# Tuning a nanobody against the protease Prp

The surface this nanobody covers is made of a stretch of helix, the strands beside it and nearby loops. It belongs to Prp, the ribosomal processing cysteine protease of Bacillota.

Target sequence: MITVSIQRRVRTGITGFSVAGHAGTAPKGRDIVCAGVSALTQAAVLGLEEHLGLVPQVTVREGFLSCRLGEPGKKADAAQAILEAMALGLEAMAEEYPDRIRVEEVLE

Starting nanobody (VHH): EVKLVESGGGLVQPGGSLRLSCAASGSIHRFLLMGWYRQTPGKQRDLVADINSNGITNYGDSVKGRFTISRDNTKNTVYLQMNSLKPEDTAVYYCYGAKSVYSRYWGQGTQVTVSS

The predicted pose of the binder on its target:
């Protein structure tokens, strides 16, 4: 089971996210569910860091990723577009694979 | 094709210093995490140090205060400055990187030998 946690603040939007666990359906590197989660979350981090030039707080461990967005300044709308696209994609995957992915919202 | 290439290993006297480098080739994007593990014959690989894309570091207990990890975000390159080397630091040092939550890369290893 993969658990995606999306942190949100009223009026700000997504402030961070985390991914924990594995889908456990195939050998490492061949799990289509893990590959999809990896692609969506990596695209979000790449967009924030390499496209927008932001410096989120990123932590990576075995089967774990955490990303916390600091103050985006002028990039706030662009950052939210990237993060909301990621969140929609992860929610669509959880709908398709409900026994493999769970997305939870954490209001702050 | 993504490869991690280590350099800077060698033979050094106790109390000496070495600087290891590891460059990621074949990748146009930053690694989320880069770092170093080491292995002595017959033992598991142990974490030496790692550093994420925003500069947060983590060190193995046996090297805290003696080793310093740094990275160049523009080059996908990680460095390990090793000071006050001891014979116990003798090992093969492997560069390590993570590009995503599940994606992992290892270098071929570079030998560090600390001997009087």
């Amino acid at each position: 089971m993969i658990t995606v946690s999306i942190q949100r603040r009223v009026r700000t939007g997504i402030t961070g996210f985390s991914v924990a666990g594995h889908a456990g359906t195939a050998p490492k590197g061949r799990d289509i569910v893990c590959a999809g989660v990896s692609a969506l979350t990596q695209a979000a981090v790449l967009g924030l860091e390499e496209h927008l030039g932001l410096v989120p707080q990123v932590t990576v461990r075995e089967g774990f990723l955490s990303c916390r967005l600091g103050e985006p300044g002028k990039k706030a709308d662009a950052a939210q577009a990237i993060l909301e696209a990621m969140a929609l994609g992860l929610e669509a995957m959880a709908e398709e694979y409900p026994d493999r992915i769970r997305v939870e919202e954490v209001l702050e | 094709e993504v490869k991690l290439v280590e350099s800077g290993g060698g033979l050094v006297q106790p109390g000496g210093s070495l600087r290891l480098s590891c460059a990621a080739s074949g990748s146009i994007h930053r690694f989320l995490l880069m770092g170093w593990y080491r292995q002595t014959p017959g033992k598991q690989r142990d974490l030496v140090a790692d550093i994420n894309s925003n500069g947060i570091t983590n060190y193995g207990d046996s090297v805290k205060g003696r080793f310093t990890i740094s990275r160049d975000n523009t080059k996908n390159t990680v460095y390990l400055q090793m000071n006050s080397l001891k014979p116990e630091d003798t090992a093969v040092y492997y560069c390590y990187g993570a590009k995503s939550v599940y994606s992992r890369y290892w270098g071929q290893g570079t030998q560090v030998t600390v001997s009087s």

All structures and binding effects described here are computed predictions, and none has been measured. Residues are numbered sequentially along each chain, without an antibody numbering scheme. Every change is made in the binder, and each step is compared with the baseline, the best design up to that point.

## V101I

The starting nanobody cannot be placed reliably on Prp, so V101 in CDR3 has no defined partners. What does lengthening it to isoleucine do?

The variant scores above the start and becomes the baseline. I101 rests against target residues V19, S38, G63, F64 and L65. The extra carbon probably helps fill this partly hydrophobic patch and gives the loop an anchor.

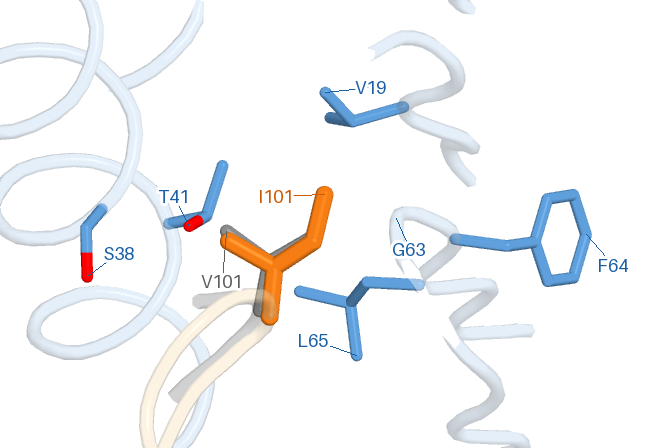
V101I, with the old side chain in gray, the new one in orange and target residues V19, S38, T41, G63, F64 and L65 in blue. The close-ups each come from a single predicted structure, whose polar contacts are dashed; only those that persist from model to model count as bonds in the text.

## S53Y

S53 in CDR2 hydrogen-bonds to target E49. How does the design fare with tyrosine there?

It scores far below the baseline, and serine stays. The binder no longer has a reliable placement. Tyrosine holds its hydroxyl much farther from the backbone, and the current arrangement may leave no room for the ring.

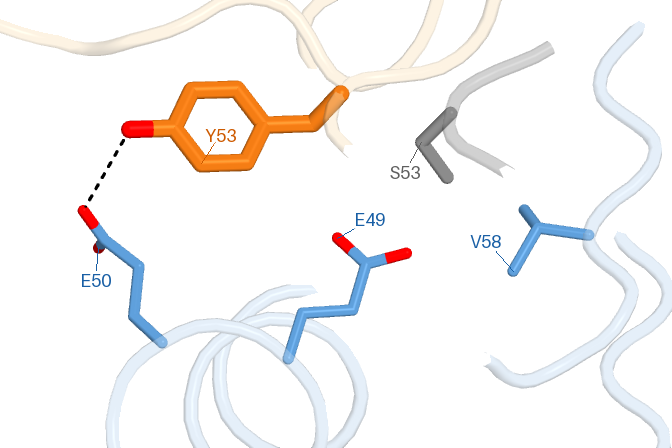
S53Y beside target residues E49, E50 and V58.

## H29R

H29 in CDR1 lies against target L46 and E50 and hydrogen-bonds to the latter. What follows when it becomes arginine?

The variant underperforms heavily in silico and is dropped. No dependable complex emerges. Although a positive charge looks suited to a glutamate, arginine's long side chain and broad tip may not fit where the compact ring sits.

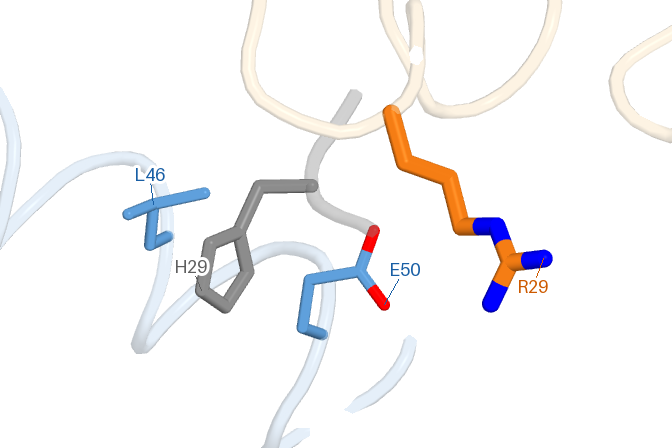
H29R with target residues L46 and E50.

## N52R/S103T

N52 in CDR2 hydrogen-bonds to the backbone of target V58, while S103 in CDR3 has no lasting partner. What do arginine at 52 and threonine at 103 do together?

The pair scores below the baseline and is not kept. The binding geometry becomes uncertain. Losing asparagine's short-range bond could matter, but this step cannot separate the two changes.

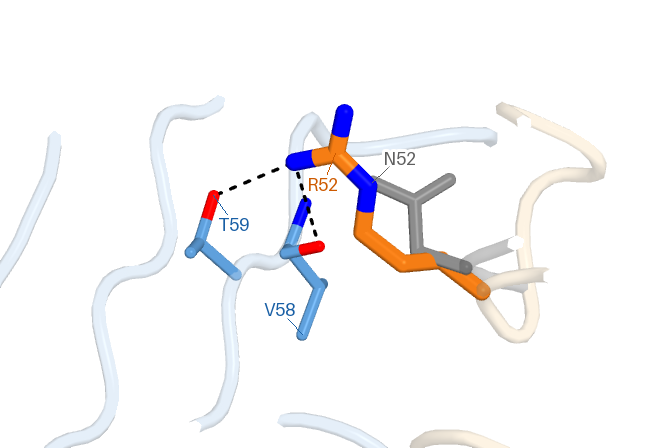
N52R near target residues V58 and T59.

## N52R/S100T

Arginine again replaces N52, the partner of target V58's backbone. Threonine also replaces S100 in CDR3, which hydrogen-bonds to target S38 and leans on Q42. Where does this combination land?

It lands far below the baseline, which stands. The variant has no convincing position on Prp. Enlarging small hydrogen-bonding residues in two loops may disturb their fit, though neither change can be blamed alone.

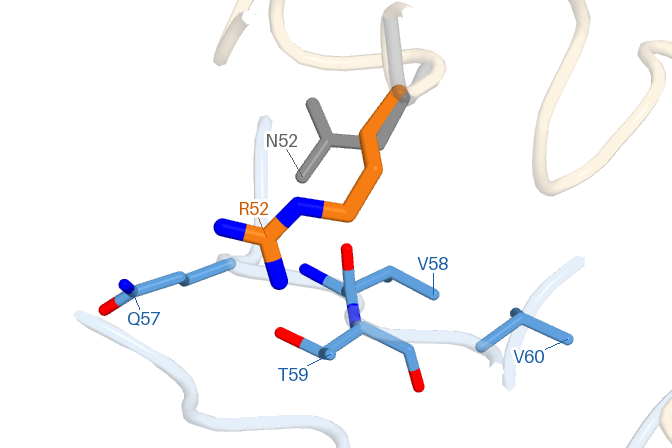
N52R laid onto the earlier design's pose, with target residues Q57, V58, T59 and V60.

## R104K

R104 in CDR3 hydrogen-bonds to the backbone of target R61. Does it matter if lysine carries the positive charge instead?

It does: the variant underperforms in silico, and arginine stays. The complex is now poorly defined. In this arrangement, lysine may lack the reach or hydrogen-bonding geometry needed to meet that backbone.

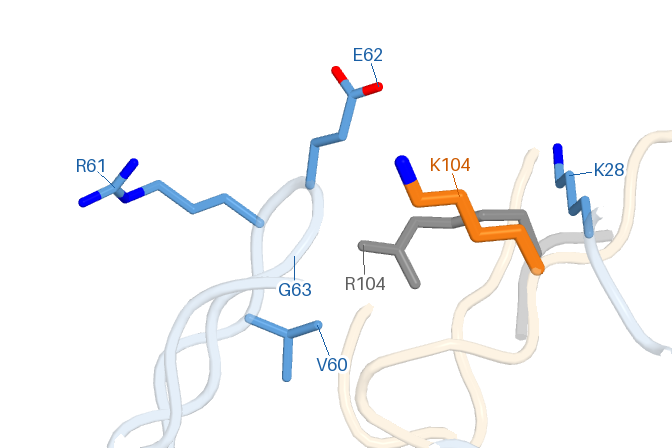
R104K with target residues K28, V60, R61, E62 and G63.

## N52R/A98L

N52 bonds to the backbone of target V58, and A98 in CDR3 only grazes target V60. What happens when they become arginine and leucine?

The design outperforms the baseline in silico, and both changes are carried forward. The binder shifts on the target. R52 forms a salt bridge with target E49 and lies along V58, while L98 sits against target R61 and E62.

Elsewhere, binder L32 meets target Q42, binder L33 meets target V60, and binder N54 hydrogen-bonds to target E49. Binder H29 lets go of target L46 and E50, and the backbone of binder R30 loses its bond to that glutamate. Since N52R underperforms in its other pairings, L98 may support an orientation in which the arginine is useful.

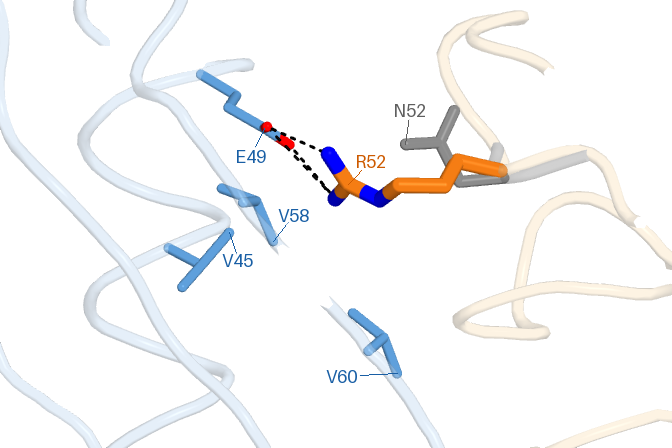
N52R, with the old binder laid onto the new pose, beside target residues V45, E49, V58 and V60.

## R104K in the shifted pose

R104 now lies against target E62, forms a salt bridge with it and makes a backbone hydrogen bond to target K28. How does lysine compare here?

It scores about level with the baseline, so arginine remains. K104 preserves all these interactions. Either side chain can pair with a glutamate, which probably explains why the swap is tolerated in this pose.

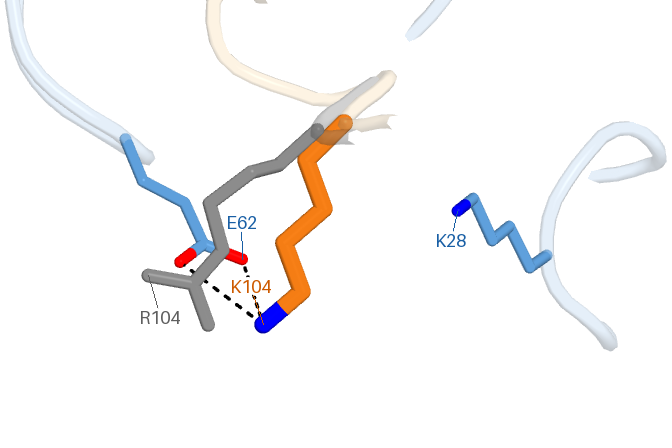
R104K beside target residues K28 and E62.

## L98G/R104Y

L98 rests on target R61 and E62, while R104 pairs with that glutamate and bonds through its backbone to target K28. What comes of glycine at 98 and tyrosine at 104?

The variant scores below the baseline and is set aside. Y104 lies against target R61 and E62 without a salt bridge, and G98 has no stable contact. Binder L32 loses target Q42, and binder I101 loses target G63 and F64. Reduced packing, a looser loop or the missing charge could each contribute.

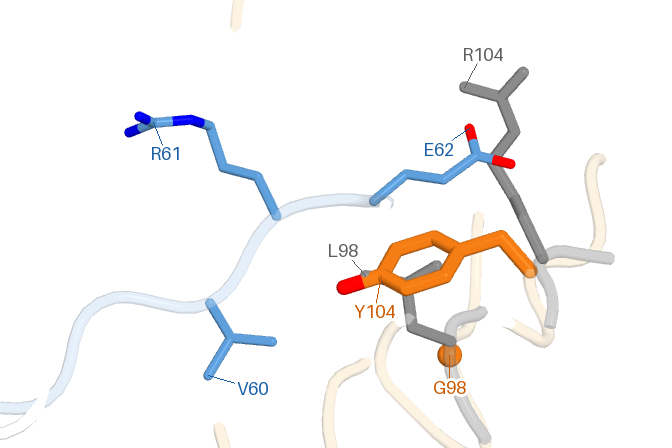
R104Y and L98G with target residues V60, R61 and E62.

## L32A/Y102K

L32 in CDR1 touches target Q42 and V60. Y102 in CDR3 nestles among target H22, C34, S38 and G63 and hydrogen-bonds to the backbone of G21. How do alanine at 32 and lysine at 102 fare?

They score far below the baseline, and neither is kept. No trustworthy placement remains. Alanine has little of leucine's packing surface, and lysine puts a charge where a broad ring sat, so either change could be responsible.

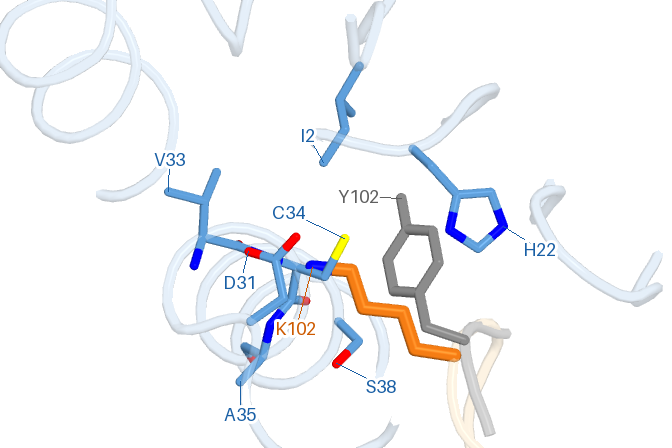
Y102K laid onto the earlier design's pose, among target residues including I2, H22, C34 and S38.

## S103V

S103 only brushes target K28. What is the effect of a hydrophobic valine here?

The two designs score about the same, and serine stays. V103 just skims target G29, while binder R30 gains a salt bridge with target E50. Position 103 seems too peripheral for this swap to matter.

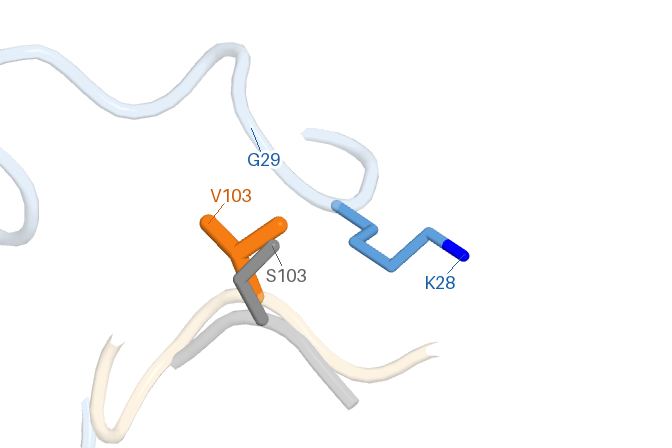
S103V near target residues K28 and G29.

## R52N

R52 pairs with target E49 and rests on V58. What if it returns to asparagine while L98 stays?

The reversal underperforms in silico, so R52 is retained. N52 recovers its bond to the backbone of target V58, and binder R30 forms salt bridges with target E49 and E50, apparently without making up the loss. This step isolates arginine's value alongside L98, likely because it both reaches the acid and packs against the strand.

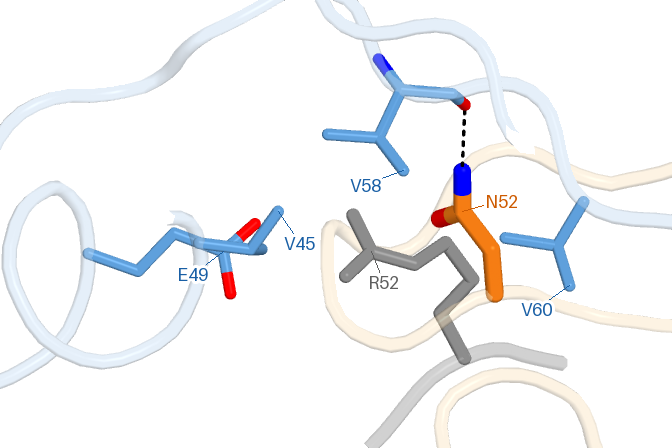
R52N with target residues V45, E49, V58 and V60.

## N54H

N54 in CDR2 hydrogen-bonds to target E49. How does histidine do in its place?

It scores below the baseline and is not adopted. H54 still touches target E49, but the hydrogen bond is gone. The small amide probably aims its donor at the carboxylate better than the ring can.

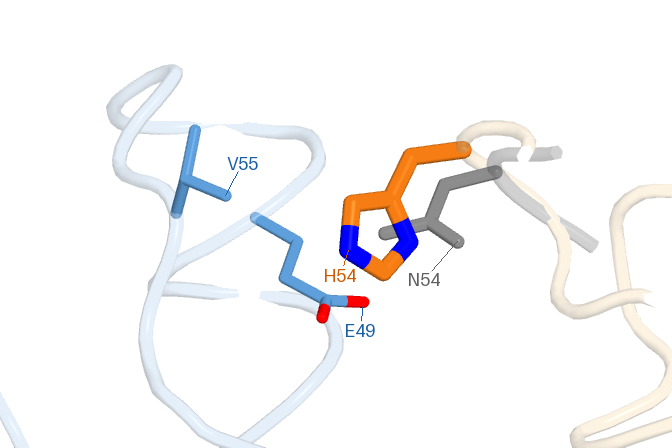
N54H beside target residues E49 and V55.

## L98R

L98 lies against target R61 and E62, one basic and one acidic. What does arginine do at this spot?

It underperforms by a wide margin in silico, and leucine stays. The binder cannot be positioned with any certainty. Repulsion from target R61, or the cost of partly burying a charge, may outweigh any attraction to the glutamate.

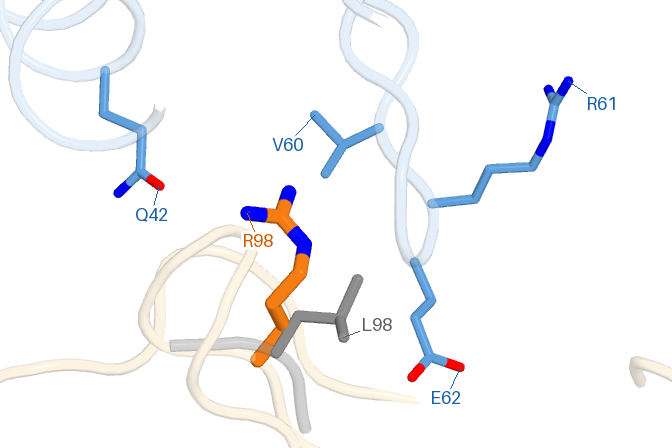
L98R laid onto the earlier design's pose, with target residues Q42, V60, R61 and E62.

## H29K

Since the shift in pose, H29 has no persistent contact with Prp. Does replacing it with lysine make a difference?

The variant scores above the baseline and takes its place. K29 has no steady partner either, but binder R30 gains a salt bridge with target E50, and binder L33 loses target V60. Extra positive charge near this acidic patch may help. The contacts alone do not explain the gain, since the same bridge appears with S103V to no benefit.

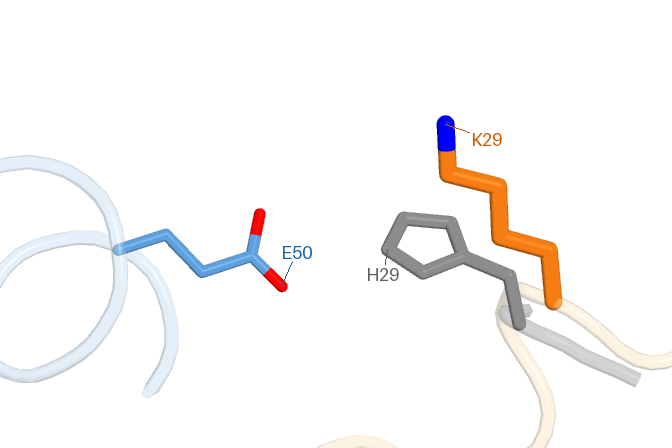
H29K with target residue E50.

## I101N/R104K

I101 touches target V19, G63, F64 and L65 and shares a backbone-to-backbone hydrogen bond with G63. R104 pairs with target E62 but lies near the like charge of target K28. What do asparagine at 101 and lysine at 104 bring?

The design scores far below the baseline and is discarded. It has no well-defined binding position. Because R104K alone is tolerated after the shift, the likelier cause is asparagine, a polar amide on a patch that seems to prefer hydrocarbon.

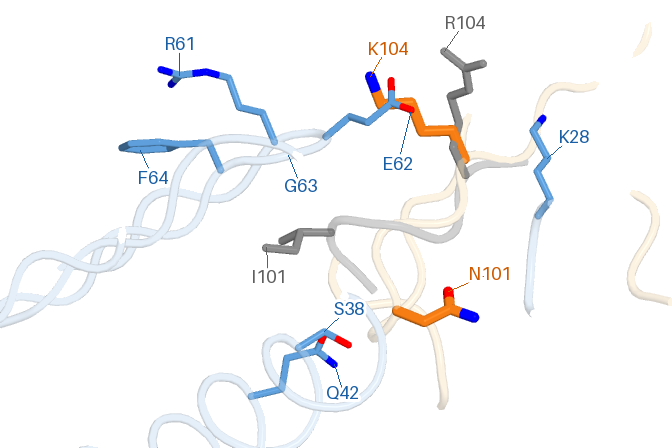
I101N and R104K laid onto the earlier design's pose, with target residues including K28, S38, E62, G63 and F64.

## S53Y/S100T/R104E

S53 now has no regular partner, S100 lightly touches target S38 and Q42, and R104 pairs with target E62 close to K28. What happens with tyrosine, threonine and glutamate, respectively?

Together they outperform the baseline in silico, and all three are kept. Y53 lies on target L46 and E50 and hydrogen-bonds to E49. T100 remains a glancing contact. E104 forms a salt bridge with target K28 and still touches E62. Binder L33 regains target V60, binder Y102 packs against target G21, and binder R30 loses its bridge to target E50.

The ring's packing and the relief of charge repulsion are both plausible contributors, but neither is isolated. S53Y alone scores far lower before the shift, which suggests that its effect depends on the pose or on its companions.

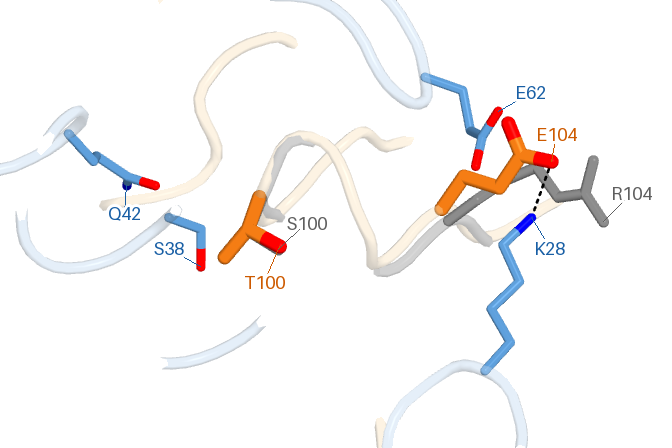
R104E and S100T with target residues K28, S38, Q42 and E62.

## K99E/S103T

K99 in CDR3 makes only faint contact with target Q42, and S103 has no consistent partner. How does the design respond to glutamate at 99 and threonine at 103?

It scores above the baseline, and both changes are carried forward. E99 still only grazes target Q42, and T103 finds no lasting contact. Binder I101 loses packing against target G63 and F64, as does binder Y102 against target G21. These contacts do not account for the improvement.

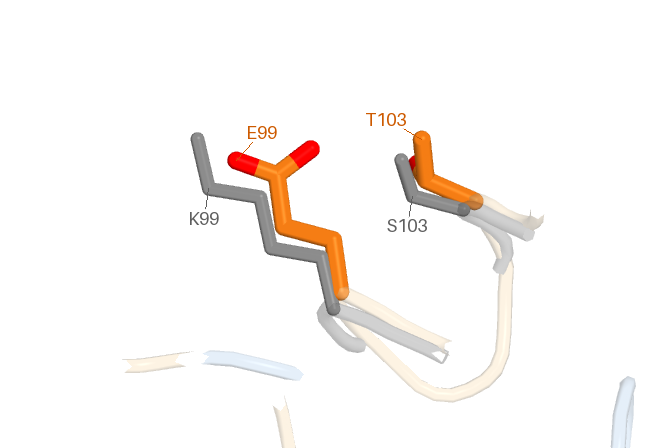
K99E and S103T, with no target residue close enough to be drawn.

## L32Y

L32 sits against target Q42 and V60. What does the larger, aromatic tyrosine do there?

It underperforms in silico, so leucine remains. Y32 keeps target V60 but loses Q42, while binder I101 regains target F64. Leucine's branched shape probably fits between helix and strand better than a rigid ring.

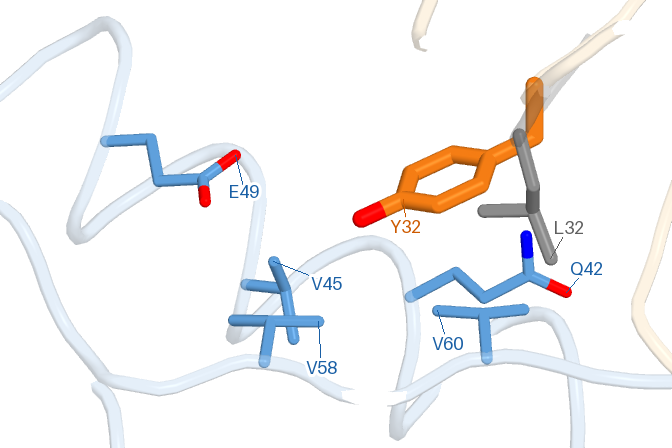
L32Y among target residues Q42, V45, E49, V58 and V60.

## The resulting design

The best design comes from the K99E/S103T step and scores far above the start, with a confidently predicted interface. It carries H29K/N52R/S53Y/A98L/K99E/S100T/V101I/S103T/R104E.

Final sequence: EVKLVESGGGLVQPGGSLRLSCAASGSIKRFLLMGWYRQTPGKQRDLVADIRYNGITNYGDSVKGRFTISRDNTKNTVYLQMNSLKPEDTAVYYCYGLETIYTEYWGQGTQVTVSS

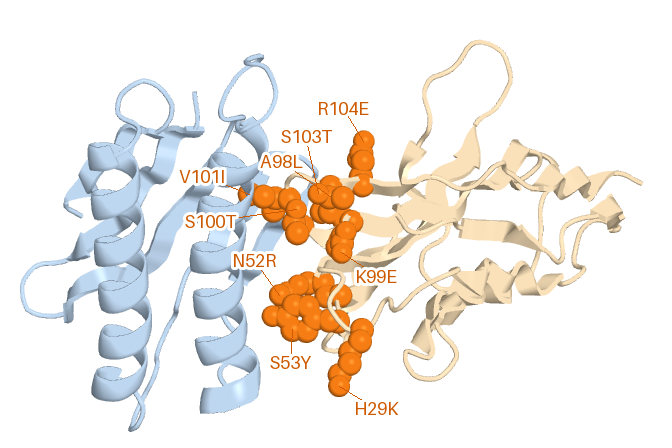
The whole final complex, with the target in pale blue, the binder in pale orange and the side chains that differ from the start as orange spheres.

## What Prp wants from a binder

The predictions favor a CDR2 that surrounds target E49, with arginine at 52 for a salt bridge and tyrosine at 53 and asparagine at 54 for hydrogen bonds. The first two also supply packing, R52 against target V58 and Y53 against target L46 and E50.

They also favor aliphatic side chains along the helix and strands. Binder L32 and L33 cover target V60, with the former reaching target Q42, and binder L98 rests on target R61 and E62. Binder I101 meets target S38 and L65 and bonds to the backbone of G63. Beside it, binder Y102 sets its ring among target H22, C34, S38 and G63 and hydrogen-bonds to the backbone of G21.

The edge is more permissive. Binder position 104 touches target E62 with either charge, although the salt bridge from E104 to target K28 is not evident in the final model. Binder K29 and the E99/T103 pair are favored without a clear structural reason.

The predictions argue against arginine at 98, histidine at 54, tyrosine at 32 and a return to asparagine at 52. Less directly, from combined changes, they discourage shrinking 32 or 98, making 101 polar and putting lysine at 102. These preferences depend on context, so a change is worth judging afresh whenever the modelled pose moves.